# Tryptophan, glutamate, phenylalanine: an antibody meets a Mut7-C protein

The surface this antibody covers is mostly a helix at the target's C-terminal end, with aromatic side chains set among charged ones, plus a small helical patch from earlier in the chain. The target is a Mut7-C RNAse domain-containing protein from Roseivirga, possibly just one domain of it.

Target sequence: MRCSSGKIQYDSQQLAEDALIDQHIYKGFAEHQGPQNVYECRDCGYWHMTSKNAERLPRLQEMIDSGEMRKKQQASQWERRF

Starting antibody Fv: VH: QVQLQQSGAELARPGASVKLSCKASGYSLFFGLFQWLKQRPGQGLEWIGAISPRTGKTKFTQKFKDKATLTADKSSTTAYMQLSSLASEDSAVYYCARQDLEDMRLMYWGQGTTLTVSS VL: QAVVTQESALTTSPGETVTLTCRSSTGAVTTSNYANWVQEKPDHLFTGLIGGTSNRNPGVPARFSGSLIGDKAALIITGAQTEDEAIYFCALMYDFYWVFGGGTKLTVL

Predicted complex (target, then binder):
Amino acid sequence: MRCSSGKIQYDSQQLAEDALIDQHIYKGFAEHQGPQNVYECRDCGYWHMTSKNAERLPRLQEMIDSGEMRKKQQASQWERRF
Amino acid sequence: QVQLQQSGAELARPGASVKLSCKASGYSLFFGLFQWLKQRPGQGLEWIGAISPRTGKTKFTQKFKDKATLTADKSSTTAYMQLSSLASEDSAVYYCARQDLEDMRLMYWGQGTTLTVSS
Amino acid sequence: QAVVTQESALTTSPGETVTLTCRSSTGAVTTSNYANWVQEKPDHLFTGLIGGTSNRNPGVPARFSGSLIGDKAALIITGAQTEDEAIYFCALMYDFYWVFGGGTKLTVL
């Protein structure tokens, strides 16, 4: 589903955050690439991802700092070759 | 703690099909493959195939590519194996196992499902 | 088709160090085979011990270690215990396909 803004609509904060993390893992984004956080849209009432003027989602930052994001990106690359 | 719970024992006649299940609890669908194995009485383990629940991709040994069909339901973290055209040689205990994608460890194993094929 | 070969049986005593080996018919075992060691206890209870050659699964006692020794993968049990009496399977990955060995019956007397 898409908002009138053209953005994908997520039913909850948790769903939007999970999708953001999955996108980072699957797309292999470098630290400052891709969406950085989620927000609740005042216009449609659903949740969206954003890459603009956002503090990084704490869960994303924790995964980057611990090295977990890099490990999961490498695992995703292996899985794609499967 | 991750656990794999397999479906109960099956009794089938030759020529029938059965669908076995393997439910993972406490584990993210984003990471891991379901593996399926066969153990006949008094014998070792034989690898059947694997499925990625995230992508739906599968691989099989040549022996099982026309015998087994693997599917997975991402929302319930359950994998399924359907065995078709059953014969007496299909009588065995069937295991699922979960492989990680970082170190390729076959970390978690189900308790097994006994299939008996008799006329 | 690759064949994975293990000792059929080994006997050890409590406190001893024992090494189980895993040989590939295709040549030397490498880290690209992601060697796995799996324990089978009665009654068909399977536990993954080690994968990716040397990486212990969570909860596996430190006395279990894995490595490559010469052309083989090895499971080393340092200070064997009576509860380690079991069948140990090796599995090697070839191009995304697993091949299991025949298993080693370890007796601890």

Residues are numbered sequentially along each chain, not by an antibody convention. Every structure and binding effect here comes from computation, not measurement. Each round modifies the best design so far and is compared with it.

## The heavy-chain loops along the helix

Round 1: what do heavy-chain Phe30Leu, Leu33Arg and Arg54Tyr do?

Prediction: computed binding goes down sharply. Originally, Leu33 rests against target Trp78 and Phe82, Arg54 forms a salt bridge with target Glu79, and Phe30 only grazes the surface. The variant has no reliable placement. Putting charge beside the aromatic rings and removing the salt bridge are both plausible causes.

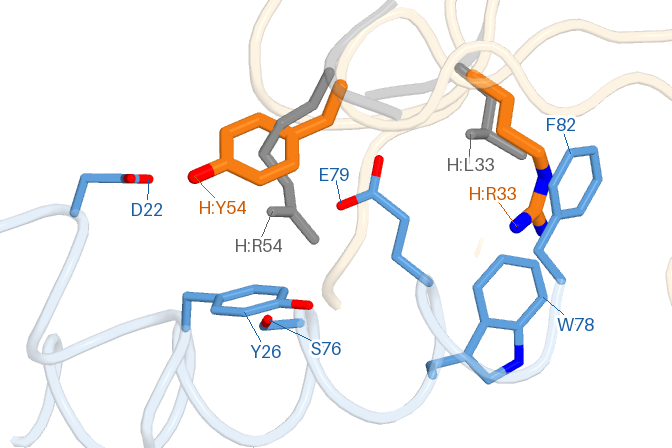
Heavy-chain Leu33Arg and Arg54Tyr, overlaid on the earlier pose near target Trp78, Glu79 and Phe82, with old side chains gray, new ones orange and target residues blue. The close-ups each come from a single predicted structure, whose polar contacts are dashed; a bond that most other predictions lack is treated as absent in the text.

Round 2: how about heavy-chain Phe31Tyr and Lys59Arg?

Prediction: computed binding is essentially unchanged, so the starting design stays. Tyr31 keeps phenylalanine's contact with target Ile25 but loses Lys72. Arg59 still touches target Phe82 and adds a hydrogen bond to the backbone of Arg81. These conservative changes may each matter little, or may cancel.

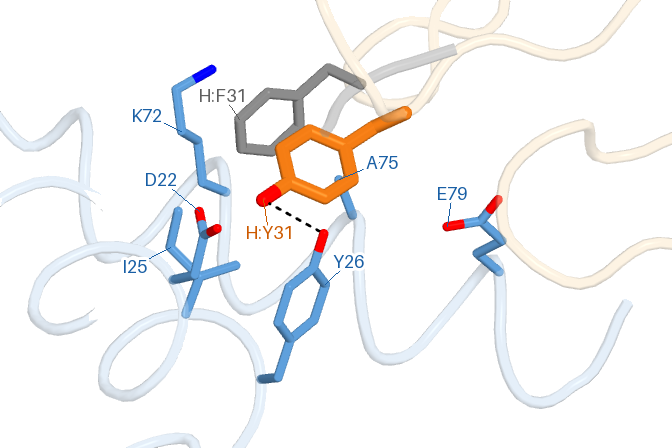
Heavy-chain Phe31Tyr near target Ile25, Tyr26 and Lys72.

Round 3: what follows from heavy-chain Ser52Val, Gln99Arg and Glu102Arg?

Prediction: the trio is disfavored by the calculation. Ser52 donates a hydrogen bond to target Glu79, which valine's side chain cannot do. Glu102 lies against target Lys71, where arginine could be repelled, and Gln99 skims Trp78. With no dependable pose for the variant, these explanations remain guesses.

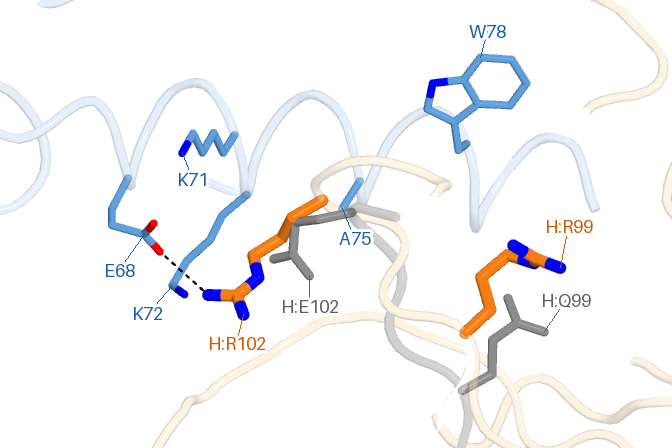
Heavy-chain Glu102Arg and Gln99Arg near target Lys71, Lys72 and Trp78.

## Around target Trp78

Round 4: what happens with heavy-chain Met104Gln and light-chain Tyr97Arg?

Prediction: the modelled interaction gets stronger, and both replacements are carried forward. Gln104 lies against target Trp78, as methionine does, while light-chain position 97 makes no lasting contact either way. Light-chain Tyr34 gains a hydrogen bond to Trp78, though heavy-chain Lys57 loses one to the target backbone. The benefit may be indirect, and neither replacement can claim it alone.

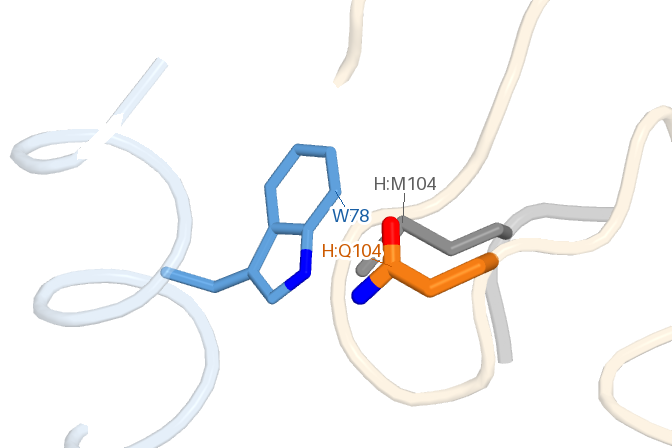
Heavy-chain Met104Gln beside target Trp78.

Round 5: how do heavy-chain Phe31Leu, Leu33Asp and Leu101Arg fare?

Prediction: they are expected to weaken binding greatly. Phe31 has no stable contact at this stage, but both leucines touch target Trp78, with Leu33 also reaching Phe82 and Leu101 covering Ala75 and Glu79. The variant cannot be placed with confidence, perhaps because charged groups are costly to bury where nonpolar ones fit.

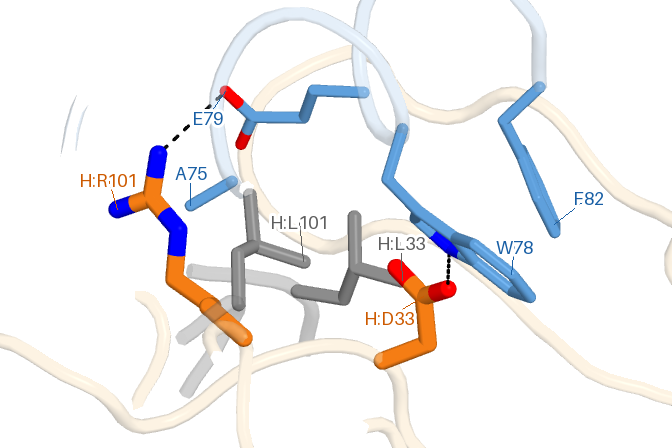
Heavy-chain Leu101Arg and Leu33Asp near target Ala75, Trp78, Glu79 and Phe82.

Round 6: and heavy-chain Leu33Tyr with Gln104Met?

Prediction: the calculation strongly disfavors the pair. Both original residues contact target Trp78, and no convincing pose emerges afterward. Methionine at 104 is accommodated in the starting design, so suspicion falls mainly on Tyr33, which may be too bulky beside target Trp78 and Phe82.

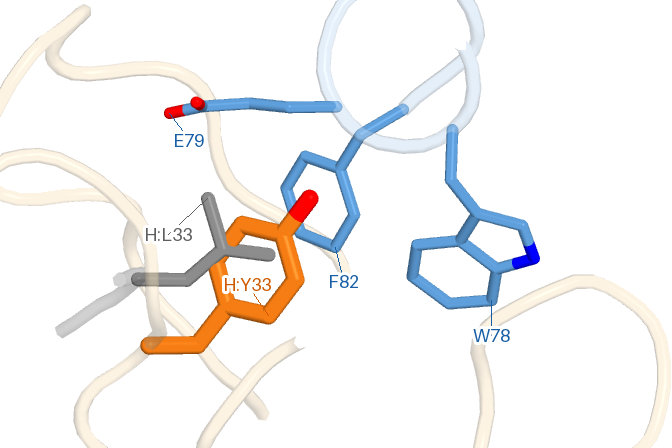
Heavy-chain Leu33Tyr near target Trp78, Glu79 and Phe82.

## Target Glu79 and its neighbors

Round 7: what comes of heavy-chain Leu29Ser, Ser52Asn and Asp100Glu?

Prediction: computed binding goes up, and all three join the best design so far. Asn52 preserves serine's hydrogen bond to target Glu79 and its contact with Phe82. Positions 29 and 100 stay off the target. Heavy-chain Phe31 now reaches target Tyr26 and Glu79, and heavy-chain Asp103 meets Lys71, although light-chain Tyr34 loses its hydrogen bond. The loops may be settling into a better fit.

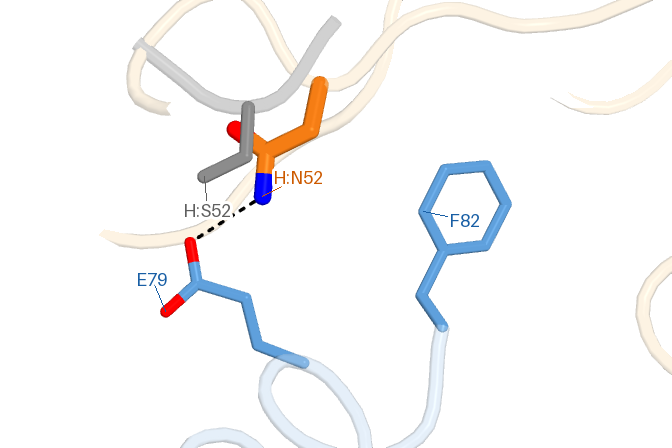
Heavy-chain Ser52Asn beside target Glu79 and Phe82.

Round 8: what about heavy-chain Lys57Glu and Leu101Pro, with light-chain Asn55His?

Prediction: the modelled interaction gets much weaker. Pro101 retains target Ala75 but gives up Trp78 and Glu79. Glu57 still touches target Phe82 but cannot donate lysine's hydrogen bond to its backbone, and His55 loses a marginal contact with Lys71. Heavy-chain Asn52 also lets go of Glu79. New hydrogen bonds elsewhere apparently fail to compensate.

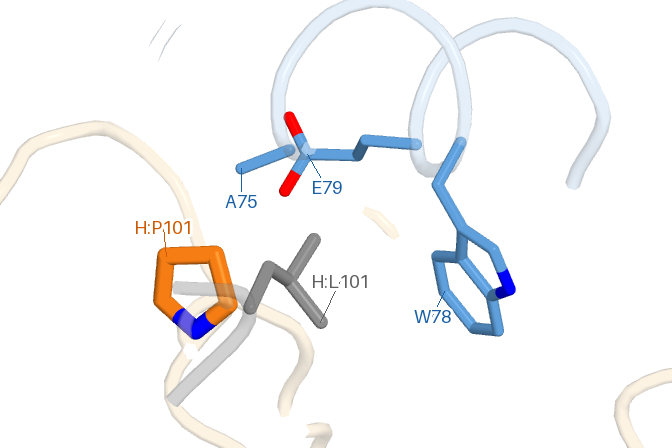
Heavy-chain Leu101Pro near target Ala75, Trp78 and Glu79.

## The aromatic face and the helix beside it

Round 9: where do heavy-chain Ser28Thr and Gln99His lead?

Prediction: they are predicted to boost binding, and both are kept. His99 sits against target Trp78, which glutamine only brushes, and light-chain Tyr34 now leans on that ring too. Position 28 has no persistent contact before or after. Fuller enclosure of the tryptophan is a likely explanation, though Thr28 may help indirectly.

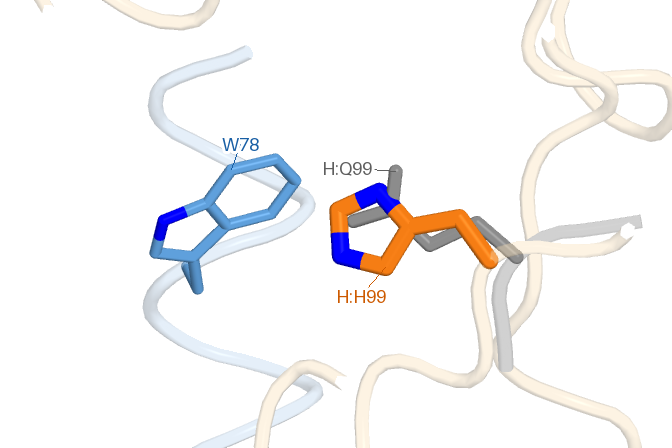
Heavy-chain Gln99His beside target Trp78.

Round 10: what is the effect of heavy-chain Phe31Glu and Gln104Gly, plus light-chain Met93Ala?

Prediction: computed binding drops steeply. In the best design so far, Phe31 spans target Ile25, Tyr26, Ala75, Ser76 and Glu79, while Gln104 and Met93 flank Trp78. The variant's position is uncertain, but exchanging that ring for a charge and trimming two side chains probably removes much of the packing.

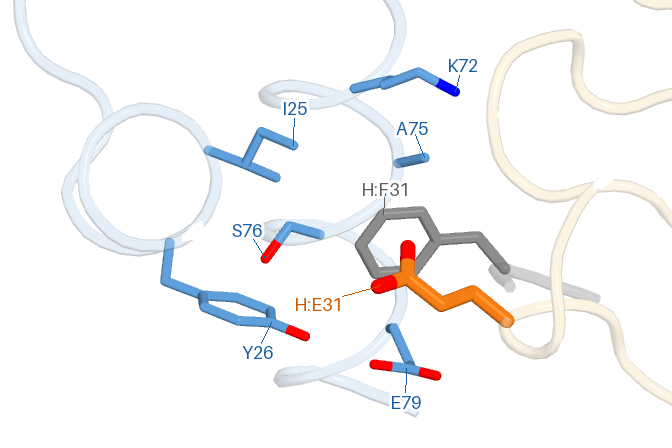
Heavy-chain Phe31Glu, overlaid on the earlier pose near target Ile25, Tyr26, Ala75, Ser76 and Glu79.

Round 11: what do heavy-chain Gly56Asp and Leu101Tyr bring?

Prediction: they are predicted to diminish binding markedly. Tyr101 touches the same target residues as leucine (Ala75, Trp78 and Glu79), and position 56 remains out of contact. Heavy-chain Asp103 loses its packing against target Lys71, but the contacts do not explain so large a drop.

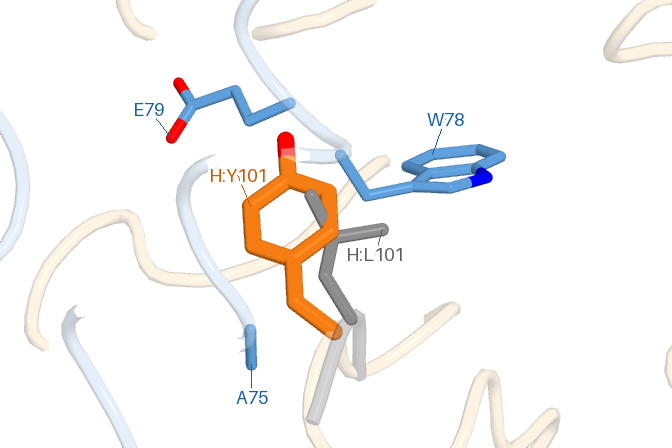
Heavy-chain Leu101Tyr near target Ala75, Trp78 and Glu79, with the old binder overlaid on the new pose.

Round 12: how does heavy-chain Leu33Asp do alongside Ala50Leu?

Prediction: this combination is heavily disfavored by the calculation. Leu33 bridges target Trp78 and Phe82, and Ala50 just reaches Phe82. Again no trustworthy pose appears. Aspartate is a poor chemical match for these rings, and the larger Leu50 may crowd them.

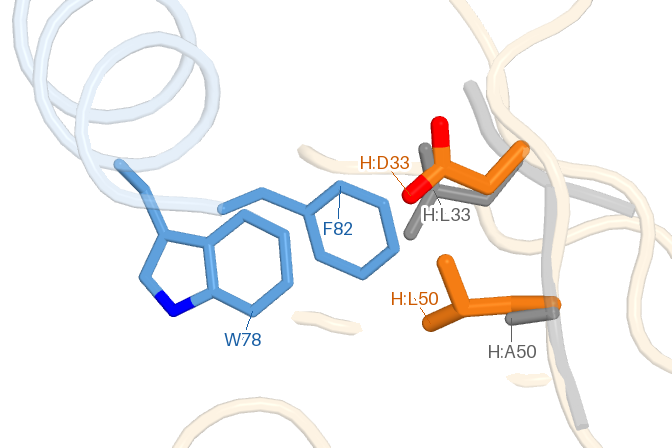
Heavy-chain Leu33Asp and Ala50Leu, overlaid on the earlier pose near target Trp78 and Phe82.

## Polar contacts and the interface rim

Round 13: what happens with heavy-chain Asn52Ser and Asp103Glu?

Prediction: the modelled interaction gets weaker. Glu103 keeps aspartate's salt bridge to target Lys71. Ser52 stays against target Phe82 but loses the hydrogen bond to Glu79. Serine makes that bond in the starting design, so its reach may depend on the surrounding loops.

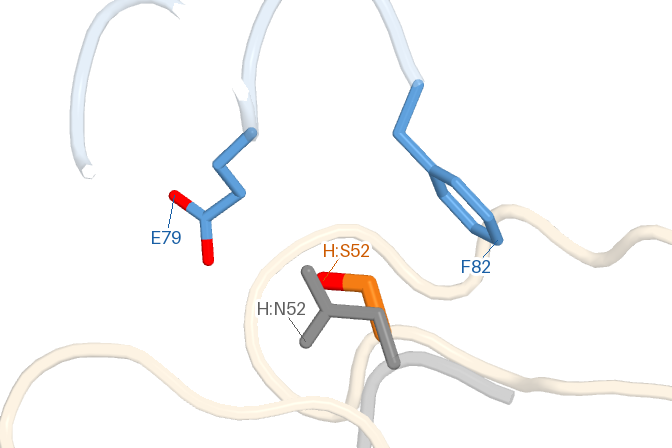
Heavy-chain Asn52Ser beside target Glu79 and Phe82.

Round 14: what about heavy-chain Phe31Glu with light-chain Met93Leu and Phe96Trp?

Prediction: computed binding goes down. Glu31 holds none of phenylalanine's contacts across the two target helices. Leu93 still meets target Trp78, but Trp96 keeps only Phe82, losing Trp78 and Arg81. Light-chain Tyr34 also leaves Trp78. Lost packing on both sides probably accounts for the decline.

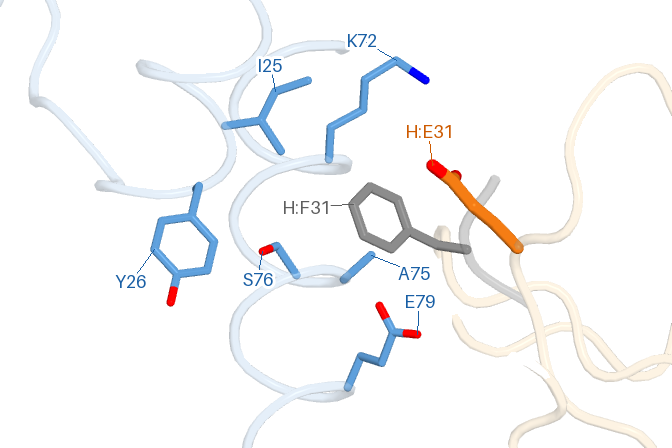
Heavy-chain Phe31Glu near target Ile25, Tyr26, Ala75, Ser76 and Glu79.

Round 15: how do heavy-chain Asn52His and Gln104Ala fare?

Prediction: they are predicted to weaken binding substantially. His52 touches target Glu79 and Phe82 without asparagine's hydrogen bond, while Ala104 still meets Trp78 but has less surface to offer. Heavy-chain Phe31 shifts toward target Asp22 and away from Ala75, Ser76 and Glu79, suggesting a wider disturbance.

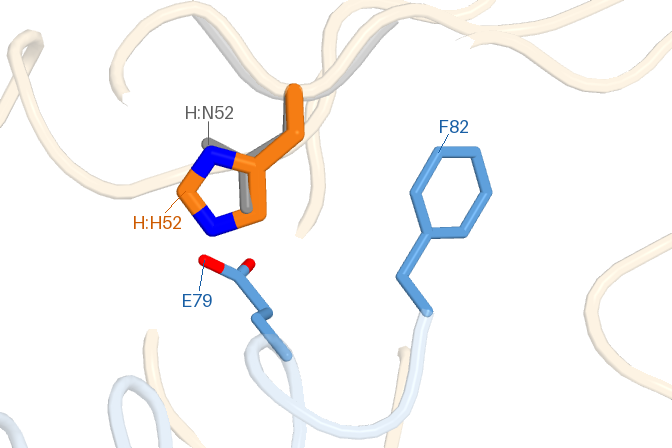
Heavy-chain Asn52His near target Glu79 and Phe82, with the old binder overlaid on the new pose.

## The whole interface

The best design overall comes from round 9. It carries heavy-chain Ser28Thr, Leu29Ser, Ser52Asn, Gln99His, Asp100Glu and Met104Gln, plus light-chain Tyr97Arg. Its computed binding is far stronger than the starting design's, with moderate confidence in the modelled interface.

Final sequence: VH: QVQLQQSGAELARPGASVKLSCKASGYTSFFGLFQWLKQRPGQGLEWIGAINPRTGKTKFTQKFKDKATLTADKSSTTAYMQLSSLASEDSAVYYCARHELEDQRLMYWGQGTTLTVSS VL: QAVVTQESALTTSPGETVTLTCRSSTGAVTTSNYANWVQEKPDHLFTGLIGGTSNRNPGVPARFSGSLIGDKAALIITGAQTEDEAIYFCALMYDFRWVFGGGTKLTVL

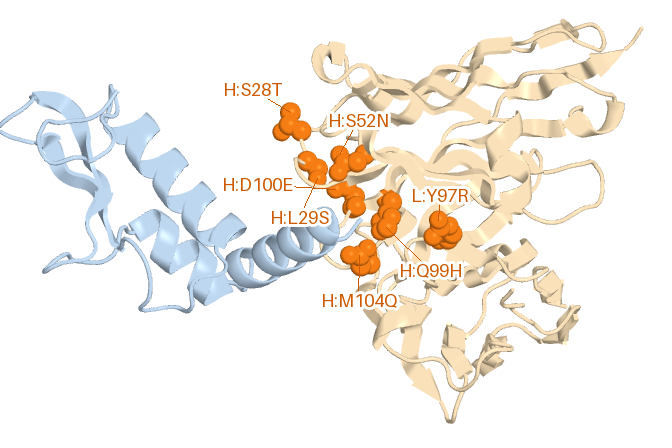
The final complex, with the target pale blue, the binder pale orange and side chains that differ from the start as orange spheres.

Because replacements come in groups, preferences at single positions are inferences. The predictions favor a close-fitting enclosure for target Trp78, built from heavy-chain Leu33, His99, Leu101 and Gln104 and light-chain Tyr34, Met93 and Phe96. Leu33 and Phe96 also hold target Phe82, alongside heavy-chain Lys57 and Lys59.

For target Glu79, they favor a hydrogen-bond donor, heavy-chain Asn52, and a positive partner, heavy-chain Arg54. Target Lys71 and Lys72 pair with acidic heavy-chain Asp103 and Glu102, while an aromatic ring at heavy-chain 31 covers the patch around target Ile25 and Tyr26.

The calculations argue against charge at heavy-chain 31, 33 or 101, exchanging either of those leucines for tyrosine, proline at 101, shrinking the side chains around target Trp78, and giving up the hydrogen bond to target Glu79.